The target is a bacterial pyridoxamine 5'-phosphate oxidase N-terminal domain-containing protein.

Target sequence: MKLSESILHVLLSAQAKALATTGPAGLNVVPVSTVRIIEDEVYLVDCFFNKTRQNLQAENEVALTFWSGLIGYQLKAETEYLSFGGAFEKISKWAQQHYPERKVHGVIKLKPVEIFDISVPRL

Starting nanobody, numbered sequentially rather than by an antibody scheme: QVQLVETGGGLVQAGGSLRLSCATSGFSIRFILVGWYRQAPGKERELVASILEDGRTNYADSVKGRFTISRDNAKNTISLEMNSLKPDDTAVYYCNIPELESSSGENWGQGTQVTVSS

Folding the sequences together gives this model.
């Protein structure tokens, strides 16, 4: 499936993003900060993962939640972990330019499967 | 729809100063990386300056020490203060989001012309 432009902008501008994975390291949830969108493809950047990296390299089903205040989404996706190749090199170069203190271990291409609006109505 | 509106360009003599402003709408810039780009005639668009959500900045070597990028998250605006301008700084200046790359170019504004006379 393809994410709408409005959902992509919520993802980019969200203060909080969390990635849930499962696999050899068990059920795991970590914050995510760095996202790239290239030609409508969403990439996460692995600078600080540990258990999450182990899971991503073994199993490809994830849930990503992202929100600001009361507006938010849960994305169910399939992943591809990339530690070489064109997308990895392009995103690593970009990351070194803007976050020179960080080392990129890999990038995670997200293939959206299902999106849920988890926004909370204002009282 | 994300929209970016650049203002503040003009004609200035070498050594002069200009302050560019970018008004953004359709999204909040509070938690994202934002930047200024420029495109001279016959050249590719280049990143000139960027500012992280935490305020850290990066500059192209050609403008270091002369240009200052800033952000006002409350007004959803990005500014570029340009000092000691040179004829080589002549270009159309654009603001945009370095985290978002589109082949169609649909997220670019009209830009603002900066012309530096010798």
């Amino acid at each position: 499936m393809k994410l709408s432009e409005s959902i992509l902008h919520v993802l980019l501008s969200a203060q909080a993003k969390a990635l849930a994975t499962t696999g050899p390291a068990g059920l795991n949830v970590v914050p995510v900060s760095t996202v790239r969108i290239i030609e409508d493809e969403v990439y996460l950047v692995d600078c600080f993962f540990n258990k999450t990296r182990q899971n991503l390299q073994a199993e490809n089903e994830v849930a990503l939640t992202f929100w600001s205040g009361l507006i938010g989404y849960q994305l169910k996706a399939e992943t591809e972990y990339l530690s070489f190749g064109g997308a990895f090199e392009k995103i690593s170069k970009w990351a070194q330019q803007h976050y020179p203190e960080r080392k990129v271990h890999g990038v995670i291409k997200l293939k959206p499967v299902e999106i849920f609006d988890i926004s909370v109505p204002r009282l | 729809q994300v929209q970016l509106v650049e203002t503040g360009g003009g004609l200035v003599q070498a050594g002069g100063s200009l302050r560019l402003s970018c008004a953004t709408s359709g999204f909040s810039i509070r938690f994202i990386l934002v930047g200024w780009y420029r495109q001279a005639p016959g050249k590719e668009r280049e990143l000139v300056a960027s500012i992280l959500e935490d305020g850290r900045t990066n500059y192209a070597d050609s403008v270091k020490g002369r240009f200052t990028i800033s952000r006002d998250n409350a007004k959803n605006t990005i500014s570029l203060e340009m000092n000691s301008l040179k004829p080589d700084d002549t270009a159309v200046y654009y603001c945009n989001i370095p985290e978002l790359e589109s082949s169609s170019g649909e997220n670019w504004g009209q830009g603002t012309q900066v012309t530096v006379s010798s």

All structures and binding outcomes here are computational estimates, and none has been measured.

## Design 1: position 52

We begin with threonine in place of the binder's Leu52, a CDR2 residue that rests against target Tyr99. Predicted binding surpasses that of the starting nanobody, so this becomes the current lead. Thr52 still touches Tyr99, and binder Glu53 gains a hydrogen bond to that tyrosine. The smaller side chain may let the loop settle closer.

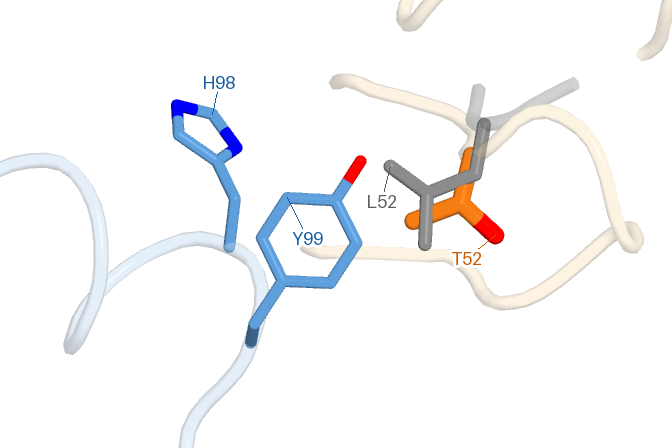
Threonine (orange) in place of Leu52 (gray), with target His98 and Tyr99 (blue). Throughout, dashed lines are the polar contacts of just the one model drawn; the text goes by what most predictions agree on, which may be fewer bonds.

## Design 2: position 102

Next comes tyrosine in place of Ser102, in CDR3, which only grazes target Glu39. With this swap, the binder is predicted to grip better, and we carry it forward. Tyr102 lies against target Glu39 and Asp40 and hydrogen-bonds to Asp40, probably reaching surface that serine is too short to cover.

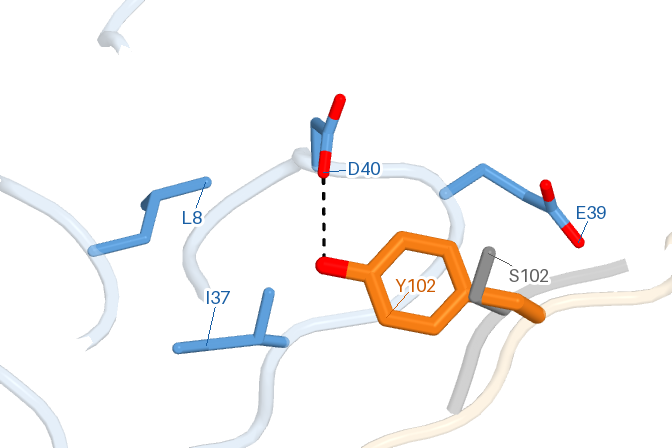
Tyrosine in place of Ser102, with target Ile37, Glu39 and Asp40.

## Design 3: positions 32 and 58

Now we put leucine in place of Ile32 and aspartate in place of Asn58. Ile32, in CDR1, contacts target Leu12, while Asn58, in CDR2, brushes target Gln97 and His98. In brief, the prediction is much worse. No reliable bound arrangement emerges, and we cannot separate the effects of the two swaps.

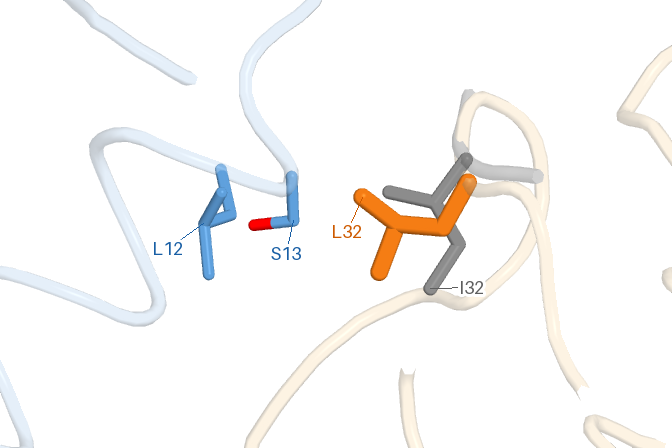
Leucine in place of Ile32, with target Leu12 and Ser13.

## Design 4: position 32

Consider tyrosine in place of Ile32, beside target Leu12, as a single swap. Predicted binding trails far behind that of the current lead. The complex is too uncertain to show new contacts, but a large ring may fit poorly where compact isoleucine sits.

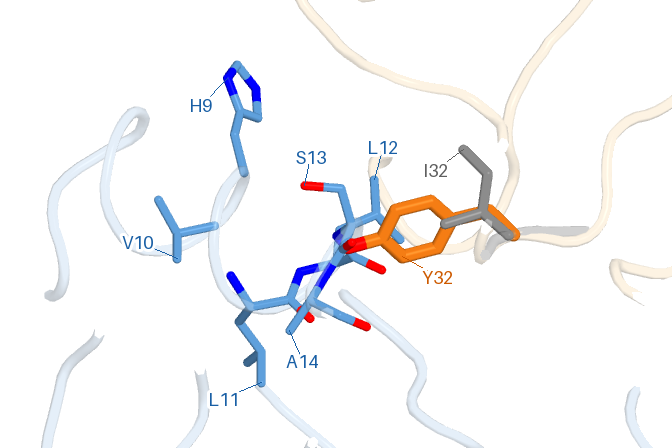
Tyrosine in place of Ile32, overlaid on the earlier pose, with target His9 through Ala14.

## Design 5: positions 31 and 50

This design has leucine in place of Phe31 and glycine in place of Ser50. Phe31, in CDR1, leans on target Gln15, and Ser50, in CDR2, hydrogen-bonds to target His98. The binder is expected to grip far less well, and it cannot be placed with confidence. Losing the ring, loosening the backbone with glycine, or both could be responsible.

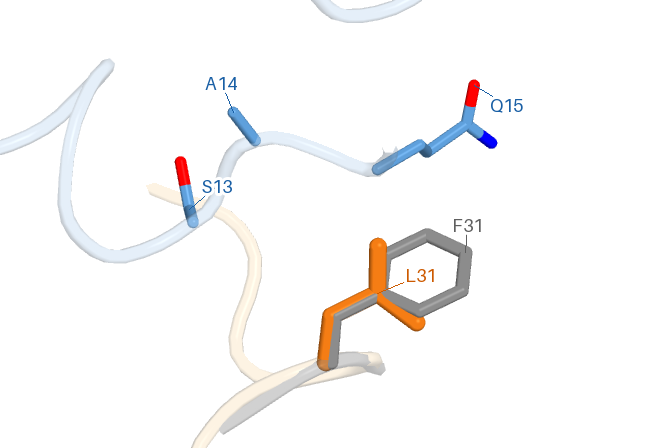
Leucine in place of Phe31, with target Ser13, Ala14 and Gln15.

## Design 6: position 32

We return to the contact with target Leu12, putting proline in place of Ile32. The computed verdict is much worse, with no dependable structure to inspect. Proline restricts the backbone and reshapes the side chain, so, taken with the tyrosine result, this suggests a site that is particular about shape.

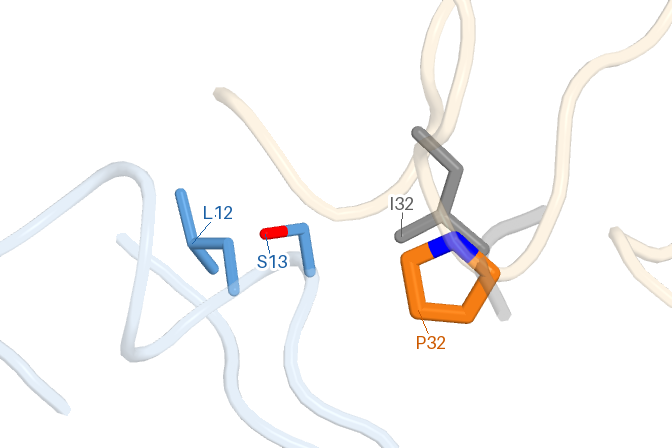
Proline in place of Ile32, with target Leu12 and Ser13.

## Design 7: position 31

Glycine in place of Phe31 removes the ring that meets target Gln15. Modelled binding falls short of that of the current lead. Gly31 only skims target Leu12 and Ser13. Elsewhere, binder Leu33, Leu47 and Asn58 gain contacts with target Tyr99, Gln97 and His98, respectively, but these apparently cannot make up for the ring.

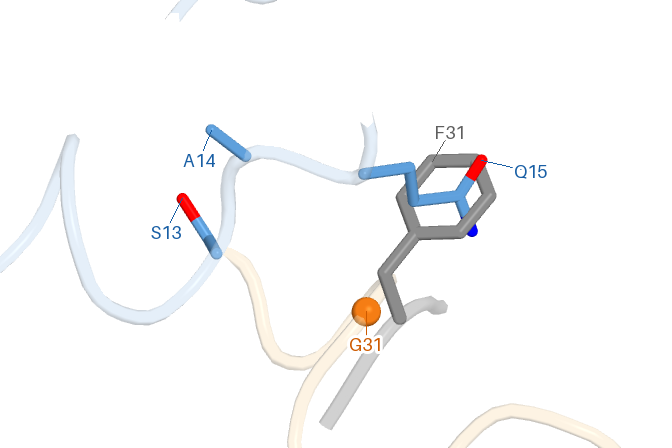
Glycine in place of Phe31, with target Ser13, Ala14 and Gln15.

## Design 8: position 99

Now take proline in place of Glu99. This CDR3 glutamate lies against target Leu12 and Trp94, and its backbone hydrogen-bonds to target Arg36 and the backbone of Ile37. The predicted grip is far weaker, and no convincing complex forms. Proline may distort the backbone pairing, though losing the glutamate side chain could matter just as much.

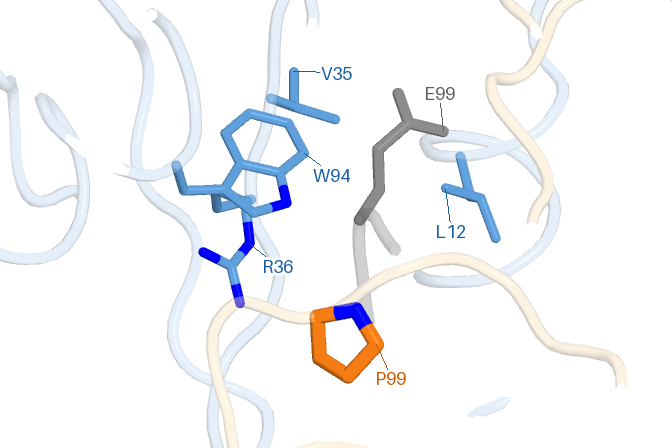
Proline in place of Glu99, overlaid on the earlier pose, with target Leu12, Arg36 and Trp94.

## Design 9: position 50

Here we put valine in place of Ser50, the hydrogen-bond partner of target His98. In a word, the prediction is neutral, and the current lead keeps serine. Valine rests against His98, and CDR1 gains some packing, while the hydrogen bonds from binder Glu53 to target Tyr99 and from binder Glu99 to target Arg36 disappear. Gains and losses seem to cancel.

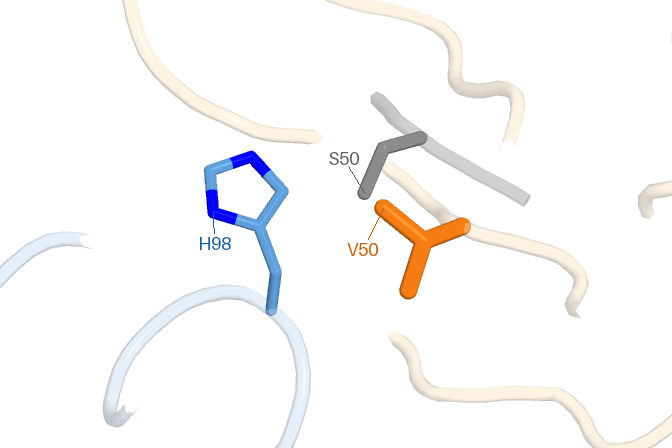
Valine in place of Ser50, with target His98.

## Design 10: position 103

Next is lysine in place of Ser103, a CDR3 residue that hydrogen-bonds to target Glu39 through both backbone and side chain. Predicted binding trails that of the current lead. Lysine touches Glu39 but makes neither bond and no salt bridge. Binder Tyr102 also trades its Glu39 contact and Asp40 hydrogen bond for contact with target Glu5. Well-placed hydrogen bonds appear to matter more here than an opposite charge.

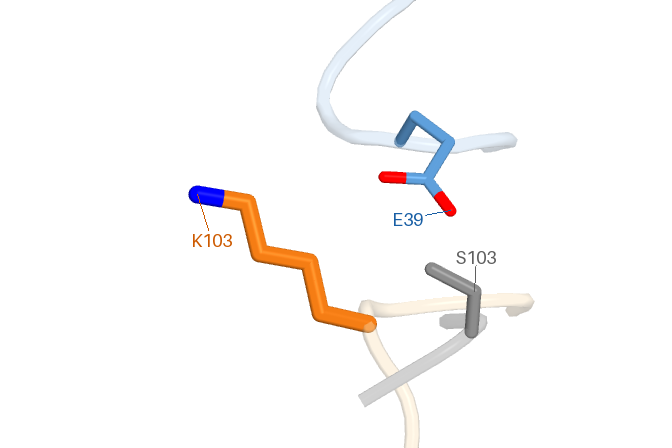
Lysine in place of Ser103, with target Glu39.

## Design 11: positions 27 and 31

Two CDR1 swaps come together: leucine in place of Phe27, which has no consistent target contact, and tyrosine in place of Phe31, which meets target Gln15. This binder is predicted to grip better, and both swaps enter the current lead.

Leu27 nestles against His9, Leu12 and Ser13 on a target helix, while Tyr31 covers target Ala14 as well as Gln15. Binder Leu33 and Leu47 gain packing, but binder Ile97 leaves Leu12, Glu53 and Glu99 each lose a hydrogen bond, and Arg56 nears the like-charged target Arg102. Broader CDR1 packing plausibly explains the gain, though neither swap can take the credit alone.

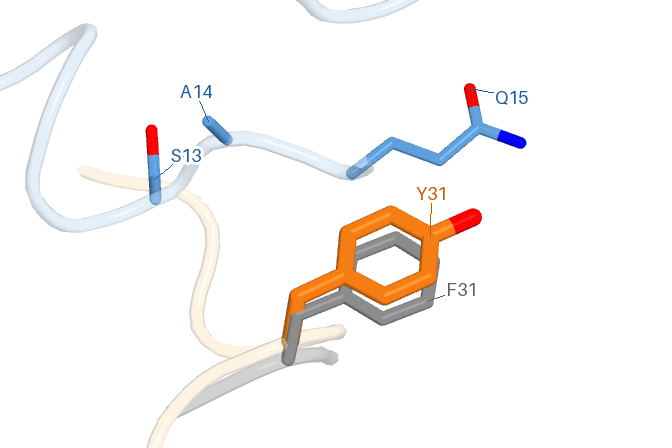
Tyrosine in place of Phe31, with target Ser13, Ala14 and Gln15.

## Design 12: position 31

We now put aspartate in place of Tyr31, which covers target Ala14 and Gln15. Summed up, the prediction is much worse. Asp31 makes only glancing contact with target Ser13, Ala14 and Gln15. A short, charged group is costly to pull from water and probably cannot stand in for an aromatic face.

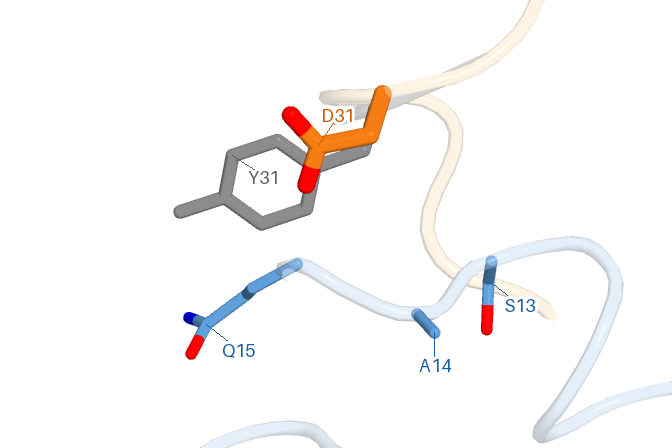
Aspartate in place of Tyr31, with target Ser13, Ala14 and Gln15.

## Design 13: position 99

Consider leucine in place of Glu99, which still touches target Leu12 and Trp94 and pairs with the Ile37 backbone. Computed binding falls far below that of the current lead, with no trustworthy placement. Leucine can make the same backbone bonds and should suit those nonpolar neighbors, so the contacts do not explain this result.

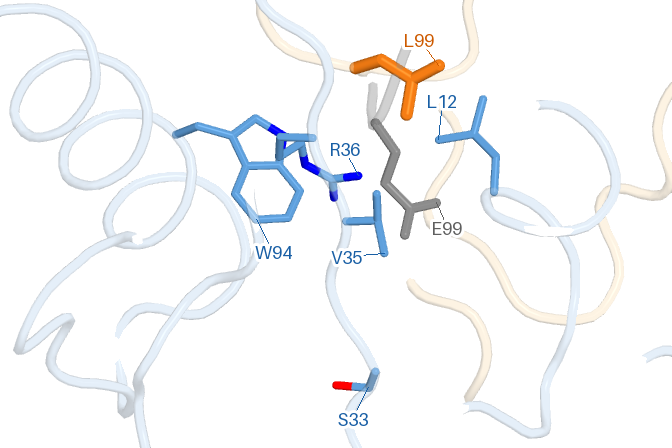
Leucine in place of Glu99, with target Leu12, Val35, Arg36 and Trp94.

## Design 14: position 33

This design has proline in place of Leu33, a CDR1 residue set against target Trp94, His98 and Tyr99. The binder is expected to hold far more weakly, and its position becomes uncertain. Proline likely gives up packing against these rings and may also disturb the local fold.

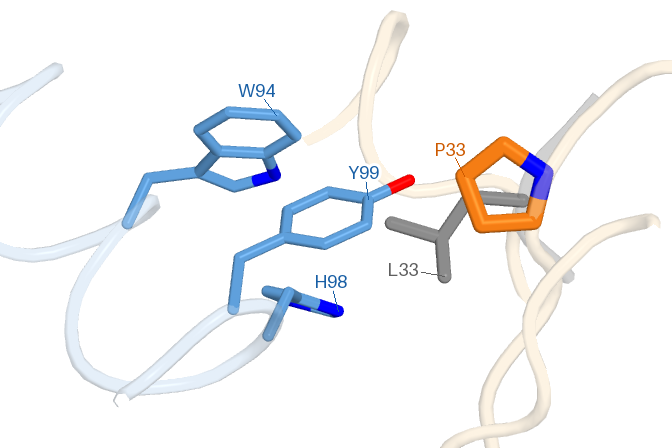
Proline in place of Leu33, with target Trp94, His98 and Tyr99.

## Design 15: positions 99 and 101

Here tyrosines go in place of binder Glu99 and Glu101. Glu99 contacts target Leu12, Trp94 and Ile37. Glu101 forms salt bridges with target Arg36 and Lys90, touches Ile38, and pairs with the backbones of Ile37 and Glu39. In short, the prediction is much worse, and no credible complex results. Lost salt bridges may contribute, but other swaps at position 99 are very damaging even alone.

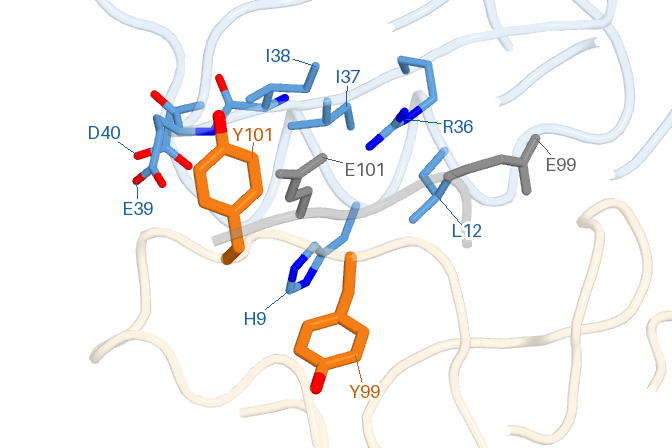
Tyrosines in place of Glu99 and Glu101, overlaid on the earlier pose, with target Leu12 and Arg36 through Asp40.

## What the predictions favor

The best design overall is design 11, which carries Leu27, Tyr31, Thr52 and Tyr102. Its predicted binding is far better than that of the starting nanobody, and its interface is modelled with moderate confidence.

Final sequence: QVQLVETGGGLVQAGGSLRLSCATSGLSIRYILVGWYRQAPGKERELVASITEDGRTNYADSVKGRFTISRDNAKNTISLEMNSLKPDDTAVYYCNIPELEYSSGENWGQGTQVTVSS

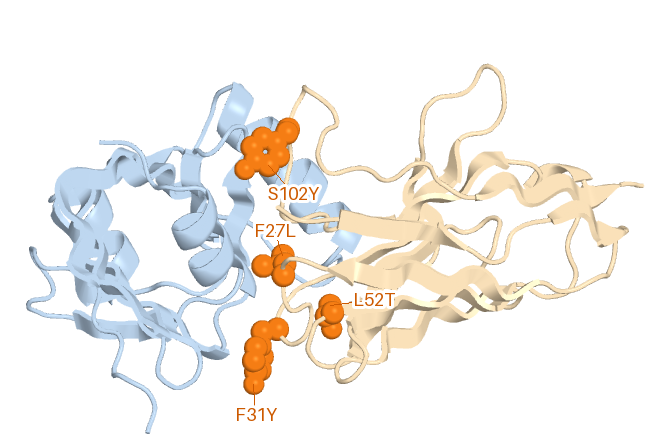
The final complex, with the target pale blue, the binder pale orange and side chains that differ from the start as orange spheres.

The predictions favor a binder that covers three patches. Against target His9 through Gln15, they favor an aromatic ring at binder position 31 and isoleucine at 32, with leucine at 27 supported only in combination with Tyr31. Against target Trp94, His98 and Tyr99, they favor nonpolar Leu33 and a compact threonine at 52, while position 50 accepts serine or valine.

Along target Arg36 through Asp40, the modelled interface relies on backbone pairing from binder Glu99 and Glu101, with the latter also supplying salt bridges. Hydroxyl-bearing Tyr102 and Ser103 suit the acidic end of this stretch.

The predictions argue against proline at binder positions 32, 33 and 99, a bulky ring at 32, glycine or aspartate at 31, and lysine at 103. They also favor keeping Glu99, even though its neighbors seem to invite a nonpolar replacement.